A histidine in a loop marks the site, at the position where HPr proteins typically carry a phosphoryl group. The target is an HPr domain-containing protein from the bacterial candidate phyla, and the binder is a nanobody (VHH).

The target sequence is: MIREKITILNENGLHALPASRFVRLAEKFKSDVTIAKDDVEVSGKSIMGILTLACEKGSKVVLTTSGDDEEKAMNALRKILEGQD

The starting nanobody is: QVQLVESGGGMVQPGGSLRLSCAASGFTSRILFYSWVRRAPGKGPEWVSTISMKNGKTSYADSVKGRFTISRDNAKNTLYLQMNSLKPEDTALYYCTALAEPPGGSSRIANAYWGQGTQVTVSS

Predicted complex (target, then binder):
């Protein structure tokens, strides 16, 4: 299990297109993926969970990946949150 | 049975107003946030607004700020979206969503629940 505190640097946060890209990429990994903001945790594979979390640029979140490919999942998903798709 | 049932959609002229309602029932655990999400034809889902059930804080997408107001009934089982100064680009299927604590307390991951949506069409 890998857990990282990440500040969202993507200009559009996790709205619309970035949220869709995040979820689509997360679904490719076998690891469980969760993202938390303000003590509210949602599945990183749930588009409606991600959208409802309402992460904006500058939001501080905790990204958690757990599974056989957890390191690859963390590295790939961090890039989206940090605007490095 | 958990249900979110939207109503109040319809056809309206540009500049008009509509008030959407969402009746929530069957929840056995605490609701953390309510949100409105919309899907325009041929587009992906777009977050519109969220209200926190903990502290009542509201937030809005830039595209709707100043025109839309999210609120809830004193009974706290009904969510509203007041939509003013409607534009053709507001045409979409509007979903009520909720994030709730999981039942039983064995997971810390909130569950997302969705309604079936109510259609809003802004056209001359």

Residues are numbered sequentially along each chain, with no antibody numbering scheme. All structures and mutational effects here come from calculation, and none has been measured in an experiment. Each candidate is made from, and compared with, the best design so far, which we call the template. The first template is the starting nanobody, which cannot be placed on the target with confidence.

Candidate 1 carries L99D in CDR3, and its predicted affinity is lower. Neither version has a reliable pose, so contacts cannot explain the difference. Aspartate is shorter than leucine and carries a charge that would be costly to bury, which offers a possible reason. The template keeps Leu99.

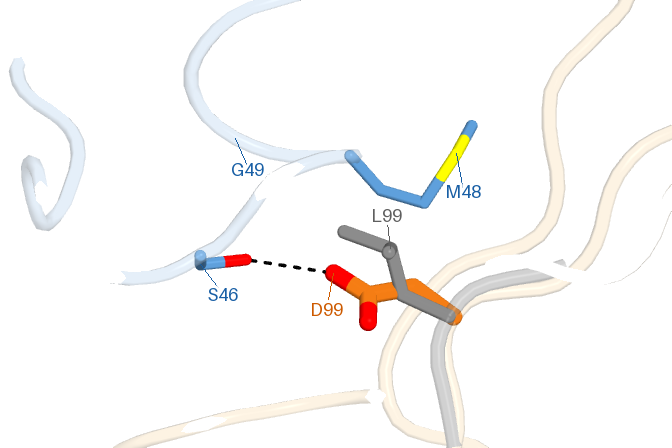
L99D is shown near target Ser46, Met48 and Gly49, with the old binder laid onto the new pose, the old side chain in gray, the new one in orange and target residues in blue. Throughout, dashed lines are the polar contacts of just the one model drawn; the discussion ignores those that don't recur across predictions.

Candidate 2 combines S35Y in CDR1 with L99E in CDR3 and is disfavored by the calculation. A small hydroxyl side chain becomes a large aromatic one, and position 99 again receives an acid. The binding geometry remains uncertain, and we cannot divide the loss between the two mutations.

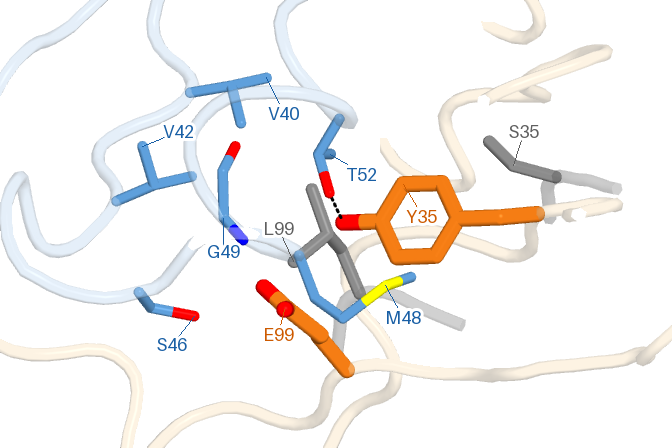
S35Y and L99E are shown with target Val40, Val42, Ser46, Met48, Gly49 and Thr52.

In candidate 3, the CDR3 mutation I109S gives a predicted loss. Serine lacks both the branching and most of the nonpolar surface of isoleucine. Either property might matter, but without a dependable model of the complex we cannot tie the loss to any contact.

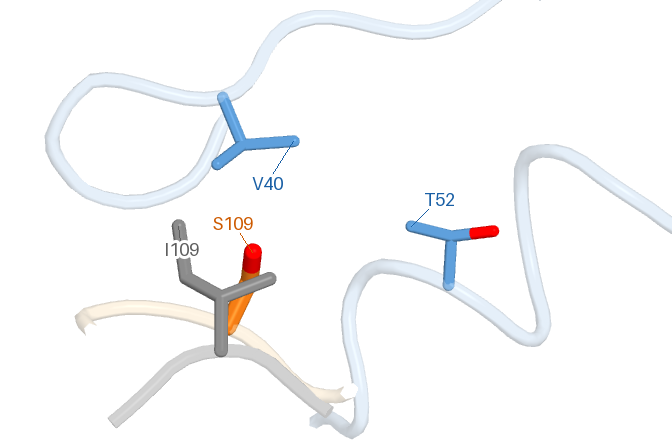
I109S appears beside target Val40 and Thr52, with the old binder superimposed on the new pose.

Candidate 4, with I109Y and A112Y, is predicted to destabilize the complex. Both mutations put bulky rings into CDR3, one of them in place of a mere methyl group. Crowding is conceivable, although the placement is too uncertain to show it.

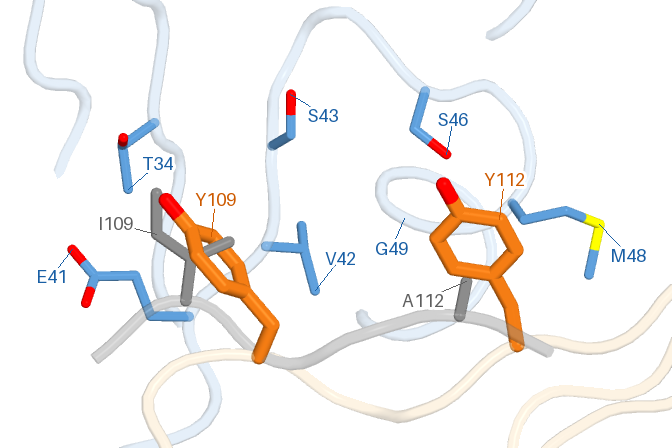
I109Y and A112Y are drawn with target Thr34, Glu41, Val42, Ser43, Ser46, Met48 and Gly49.

With S35R in CDR1 and T50V in CDR2, candidate 5 has lower predicted affinity. The first mutation introduces a long, positively charged side chain, while the second exchanges a hydroxyl for a methyl at nearly constant size. No trustworthy pose emerges to tell us which change is responsible.

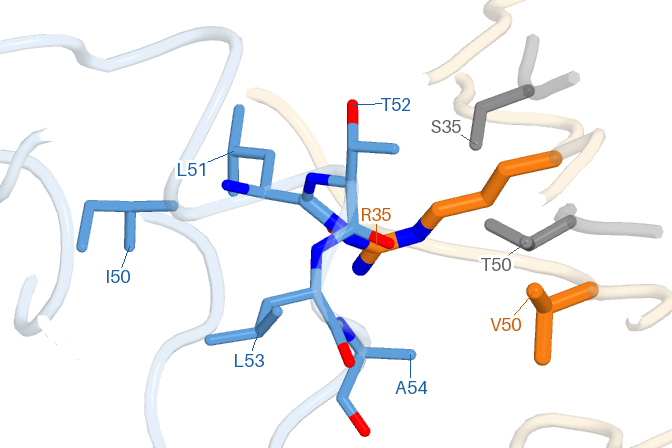
The binder mutations S35R and T50V are shown with target Ile50, Leu51, Thr52, Leu53 and Ala54.

Candidate 6 pairs T97H with A112S, and the calculation disfavors it. Both CDR3 positions grow, one acquiring an imidazole ring and the other a hydroxyl. Their partners on the target cannot be assigned reliably, so the loss has no structural explanation. The starting nanobody is still the template.

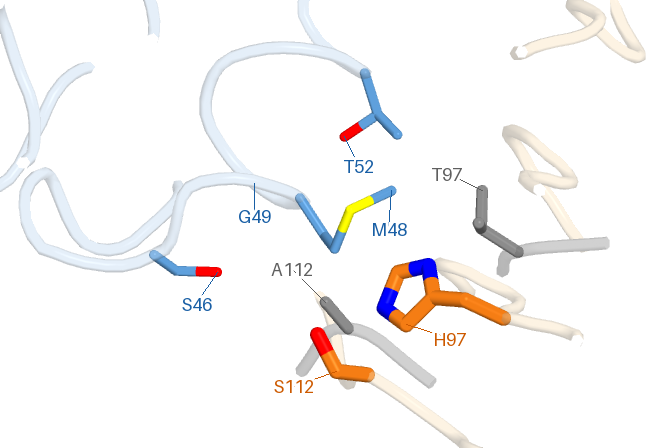
T97H and A112S appear with target Ser46, Met48, Gly49 and Thr52.

Candidate 7 carries Y34M in CDR1 and gives a large predicted gain. The complex now has a well-defined pose, yet binder Met34 makes no persistent contact with the target, so direct contacts do not account for the gain. In nanobodies this position usually points into the core of the domain. We can infer that a flexible methionine fits there better than a tyrosine ring and helps its neighbors present themselves to the target. This candidate becomes the template.

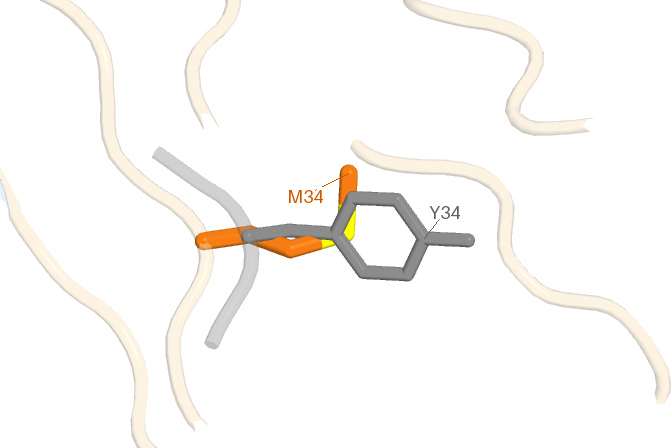
Y34M is shown alone, as no target residue lies close enough to be drawn.

For candidate 8, E101R in CDR3, predicted affinity is lower. Binder Glu101 has no stable partner on the target, whereas arginine forms a hydrogen bond to the backbone of target Asp39. Elsewhere, binder Ala112 comes against target Met48, and framework Pro45 loses its contact with target Ile47. The new hydrogen bond may be worth too little to pay for that rearrangement, since it must compete with water and restrain a long side chain. The template is unchanged.

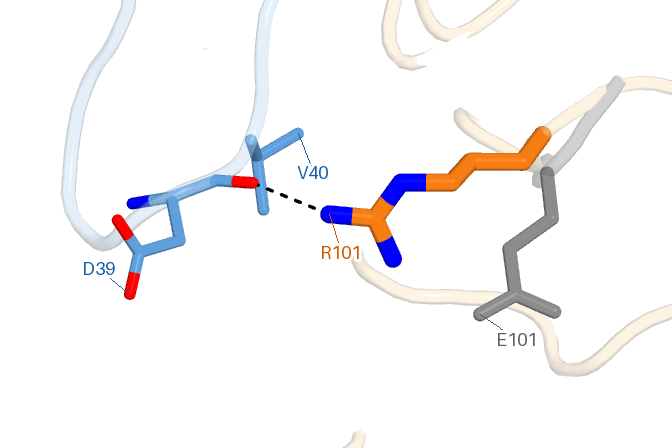
E101R is drawn next to target Asp39 and Val40.

Candidate 9 introduces L32E in CDR1 and T50S in CDR2, which together are predicted to destabilize the complex greatly. Binder Leu32 rests on target Val40, and glutamate keeps that contact but brings a charge to a nonpolar neighbor. Binder Thr50 lies against target Ala54, while the smaller serine only grazes target Thr52 and Ala54. Binder Ala112 again gains target Met48 as binder Pro45 leaves target Ile47. Both mutations plausibly weaken nonpolar packing, though their shares are unknown, and neither is kept.

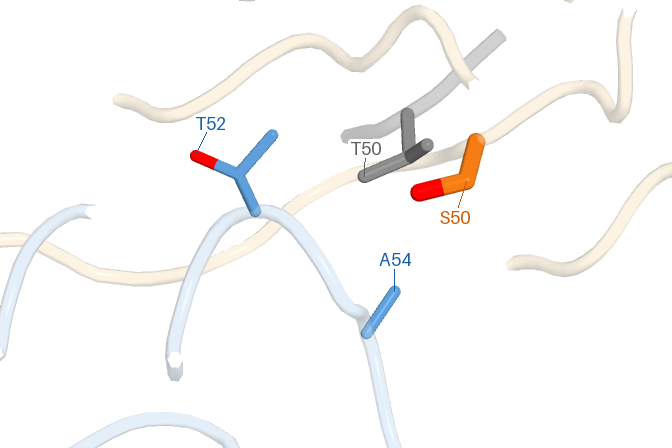
T50S is shown with target Thr52 and Ala54.

The mutation in candidate 10 is I109L, and predicted affinity is much lower. Binder Ile109 lies across target strand residues Thr34, Glu41 and Val42, but leucine no longer reaches Thr34. The effect also spreads: binder Ser35 parts from target Thr52, framework Tyr95 parts from target Met48, and framework Trp47 loses its backbone hydrogen bond with target His15, the loop histidine. Leucine has the same atoms as isoleucine but branches one carbon farther from the backbone. Shape at this position therefore seems to influence how the whole nanobody sits, and Ile109 stays.

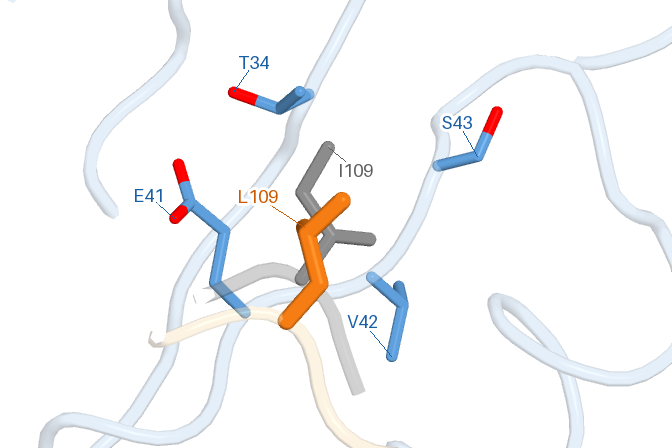
I109L appears with target Thr34, Glu41, Val42 and Ser43.

Candidate 11 carries I109Y alone and is strongly disfavored by the calculation. Where isoleucine fits against target Thr34, Glu41 and Val42, tyrosine leaves the nanobody without a reliable placement at all. There are no new contacts to inspect, but a reasonable inference is that a large ring cannot be accommodated against these strands.

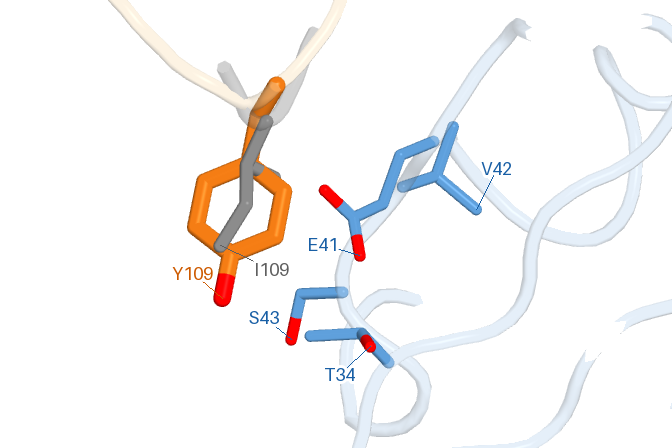
I109Y is drawn alongside target Thr34, Glu41, Val42 and Ser43.

Candidate 12 combines T97V and E101R in CDR3 and is predicted to stabilize the complex. Binder Thr97 hydrogen-bonds to target Thr52, whereas valine, of similar shape but wholly nonpolar, packs against target Met48. Binder Arg101 again reaches the backbone of target Asp39. Target Thr52 finds other partners, with a hydrogen bond to binder Ser35 and another between its backbone and binder Thr50. Target Leu53 trades contact with binder Leu99 for contact with binder Phe33.

Because E101R alone gives a predicted loss on the same template, the gain points to T97V, at least in the presence of the arginine. Valine probably suits the methionine while other residues take over the hydrogen bonding. Both mutations pass into the new template.

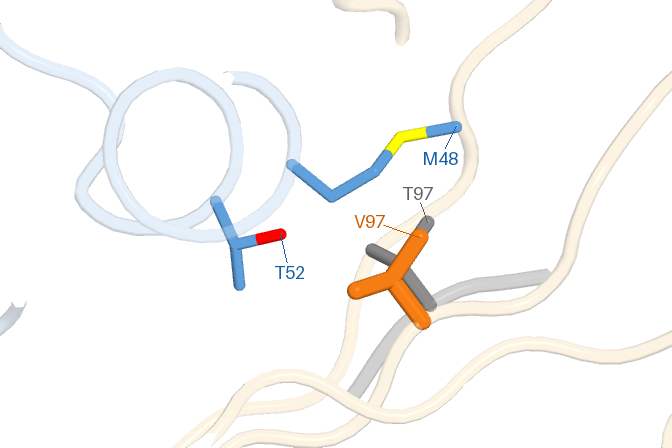
T97V is shown with target Met48 and Thr52.

With F33L in CDR1, candidate 13 has higher predicted affinity. Phenylalanine contacts target Val40 and Leu53, and leucine keeps both while adding target Thr52. Binder Thr50 also settles against that threonine, although binder Leu99 loses touch with target Val42. The smaller, more adaptable side chain seems to fit better where the target's strand and helix meet. The template now includes Leu33.

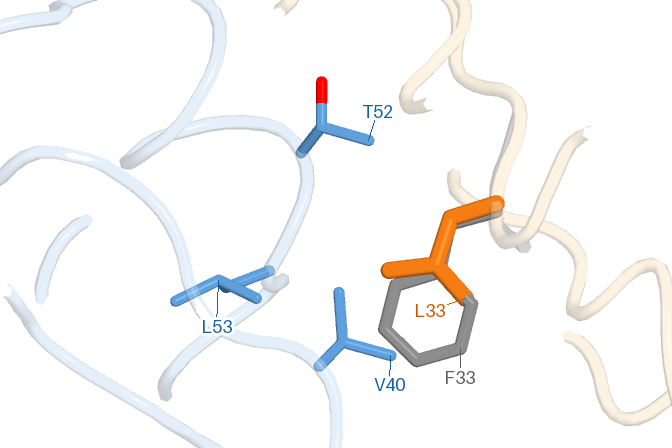
F33L appears among target Val40, Thr52 and Leu53.

Candidate 14, L99Q in CDR3, brings a large predicted loss. Leucine packs against target Thr52, while glutamine hydrogen-bonds to that residue and to the backbone of target Gly49. Binder Val97 gains contact with target Thr52, but binder Leu33 loses its packing there and binder Ser35 its hydrogen bond. Framework Pro45 also leaves target Ile47. The new polar bonds apparently fail to repay the cost of stripping water from an amide and disturbing its neighbors. The earlier candidates with acids at position 99 are consistent with a preference for a nonpolar side chain, and Leu99 is retained.

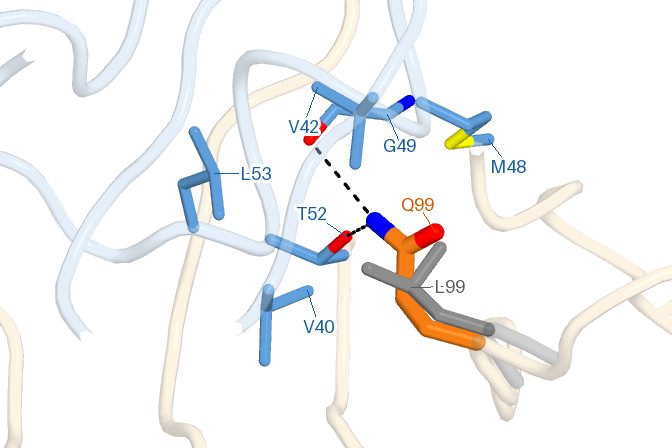
L99Q is drawn with target Val40, Val42, Met48, Gly49, Thr52 and Leu53.

In candidate 15, I109N and A110N in CDR3 are predicted to destabilize the complex. Binder Asn109 still touches target Val42 but gives up isoleucine's packing against target Thr34 and Glu41. Binder Asn110 preserves alanine's backbone-to-backbone hydrogen bond with target Glu41 and adds a bond to the same backbone. Binder Leu99 regains target Val42, while binder Leu33 and Thr50 stop packing against target Val40 and Thr52, respectively. Lost packing probably outweighs the added bond, but the two mutations are not tested separately, and neither is carried forward.

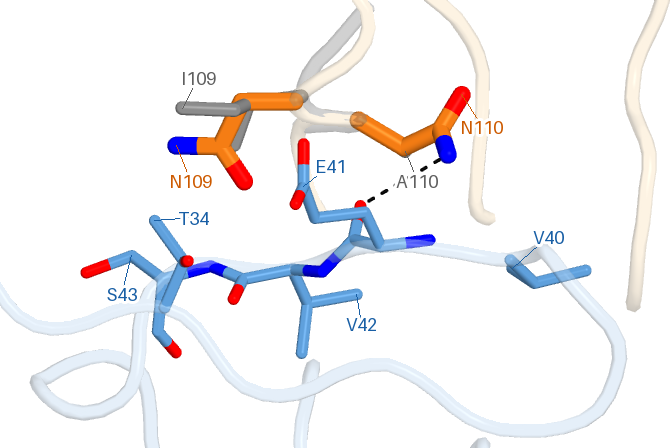
I109N and A110N are shown with target Thr34, Val40, Glu41, Val42 and Ser43.

Candidate 16 joins L33I in CDR1 to A110H in CDR3, and the result is a predicted loss. Binder Ile33 holds target Val40 and Thr52 but misses Leu53. Binder His110 keeps the backbone pairing with target Glu41, adds a hydrogen bond to that backbone and leans on target Val40. Meanwhile, binder Leu32 loses that valine, binder Thr50 no longer packs against target Thr52, and binder Leu99 picks up target Val42. Histidine may displace Leu32, or isoleucine may fit less well than leucine, and this candidate cannot distinguish the two. The template stays as it is.

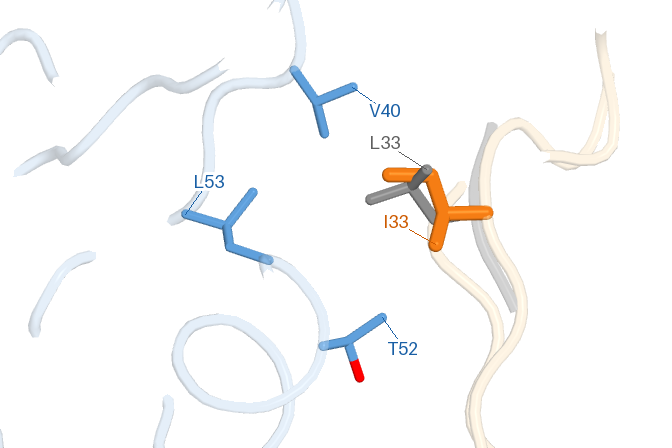
L33I appears with target Val40, Thr52 and Leu53.

Candidate 17 carries I109T, and predicted affinity is essentially unchanged. Threonine keeps the contact with target Val42, loses the one with target Thr34, and replaces packing against target Glu41 with a hydrogen bond. Binder Leu99 also gains target Val42. Like isoleucine, threonine branches at the beta carbon, which serine, leucine, tyrosine and asparagine do not. Such branching favors an extended backbone and may support the neighboring pairing between binder Ala110 and target Glu41. With no advantage to threonine, the template keeps Ile109.

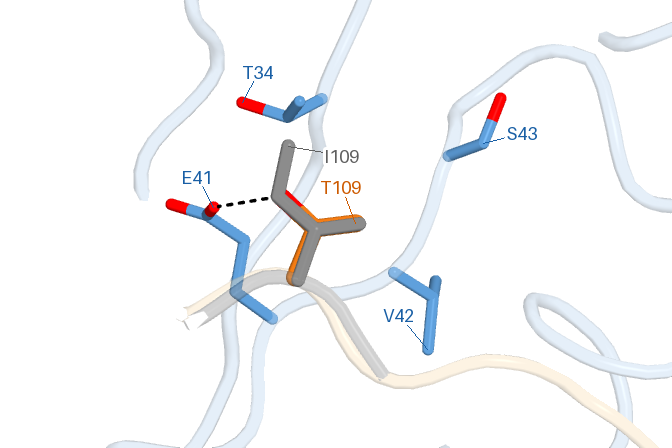
I109T is shown beside target Thr34, Glu41, Val42 and Ser43.

The best design of the series is candidate 13, which differs from the start by F33L, Y34M, T97V and E101R. Its predicted affinity is much higher than that of the starting nanobody, and its interface is modeled with confidence.

Its sequence is: QVQLVESGGGMVQPGGSLRLSCAASGFTSRILLMSWVRRAPGKGPEWVSTISMKNGKTSYADSVKGRFTISRDNAKNTLYLQMNSLKPEDTALYYCVALARPPGGSSRIANAYWGQGTQVTVSS

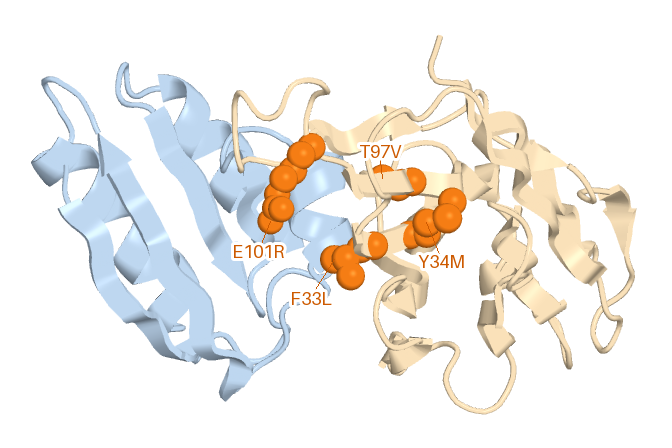
The whole final complex is shown with the target in pale blue, the binder in pale orange and the side chains that differ from the start as orange spheres.

The predictions favor a binder that covers the target's helical patch with a largely nonpolar surface, built from framework as well as CDR residues. Target Met48 is surrounded by binder Val37, Tyr95, Val97, Ala112 and Trp114. Binder Pro45 meets target Ile47 and Leu51, and binder Glu46 touches target Ala16. Binder Trp47 lies against target His15, Leu51 and Ala54 and forms a backbone hydrogen bond with the histidine. Around target Thr52, the favored arrangement has leucines at binder positions 33 and 99 for packing, with the small hydroxyl side chains of binder Ser35 and Thr50 supplying hydrogen bonds.

On the target's strands, the predictions favor nonpolar cover of Val40 by binder Leu32 and Leu33, a beta-branched isoleucine or threonine at binder position 109, and backbone pairing with target Glu41 at binder position 110, where alanine suffices. Behind the interface, they strongly prefer methionine to tyrosine at binder position 34. They argue against an acid or amide at binder position 99, against leucine or tyrosine at 109, and against adding hydrogen bonds at the expense of the packing around them.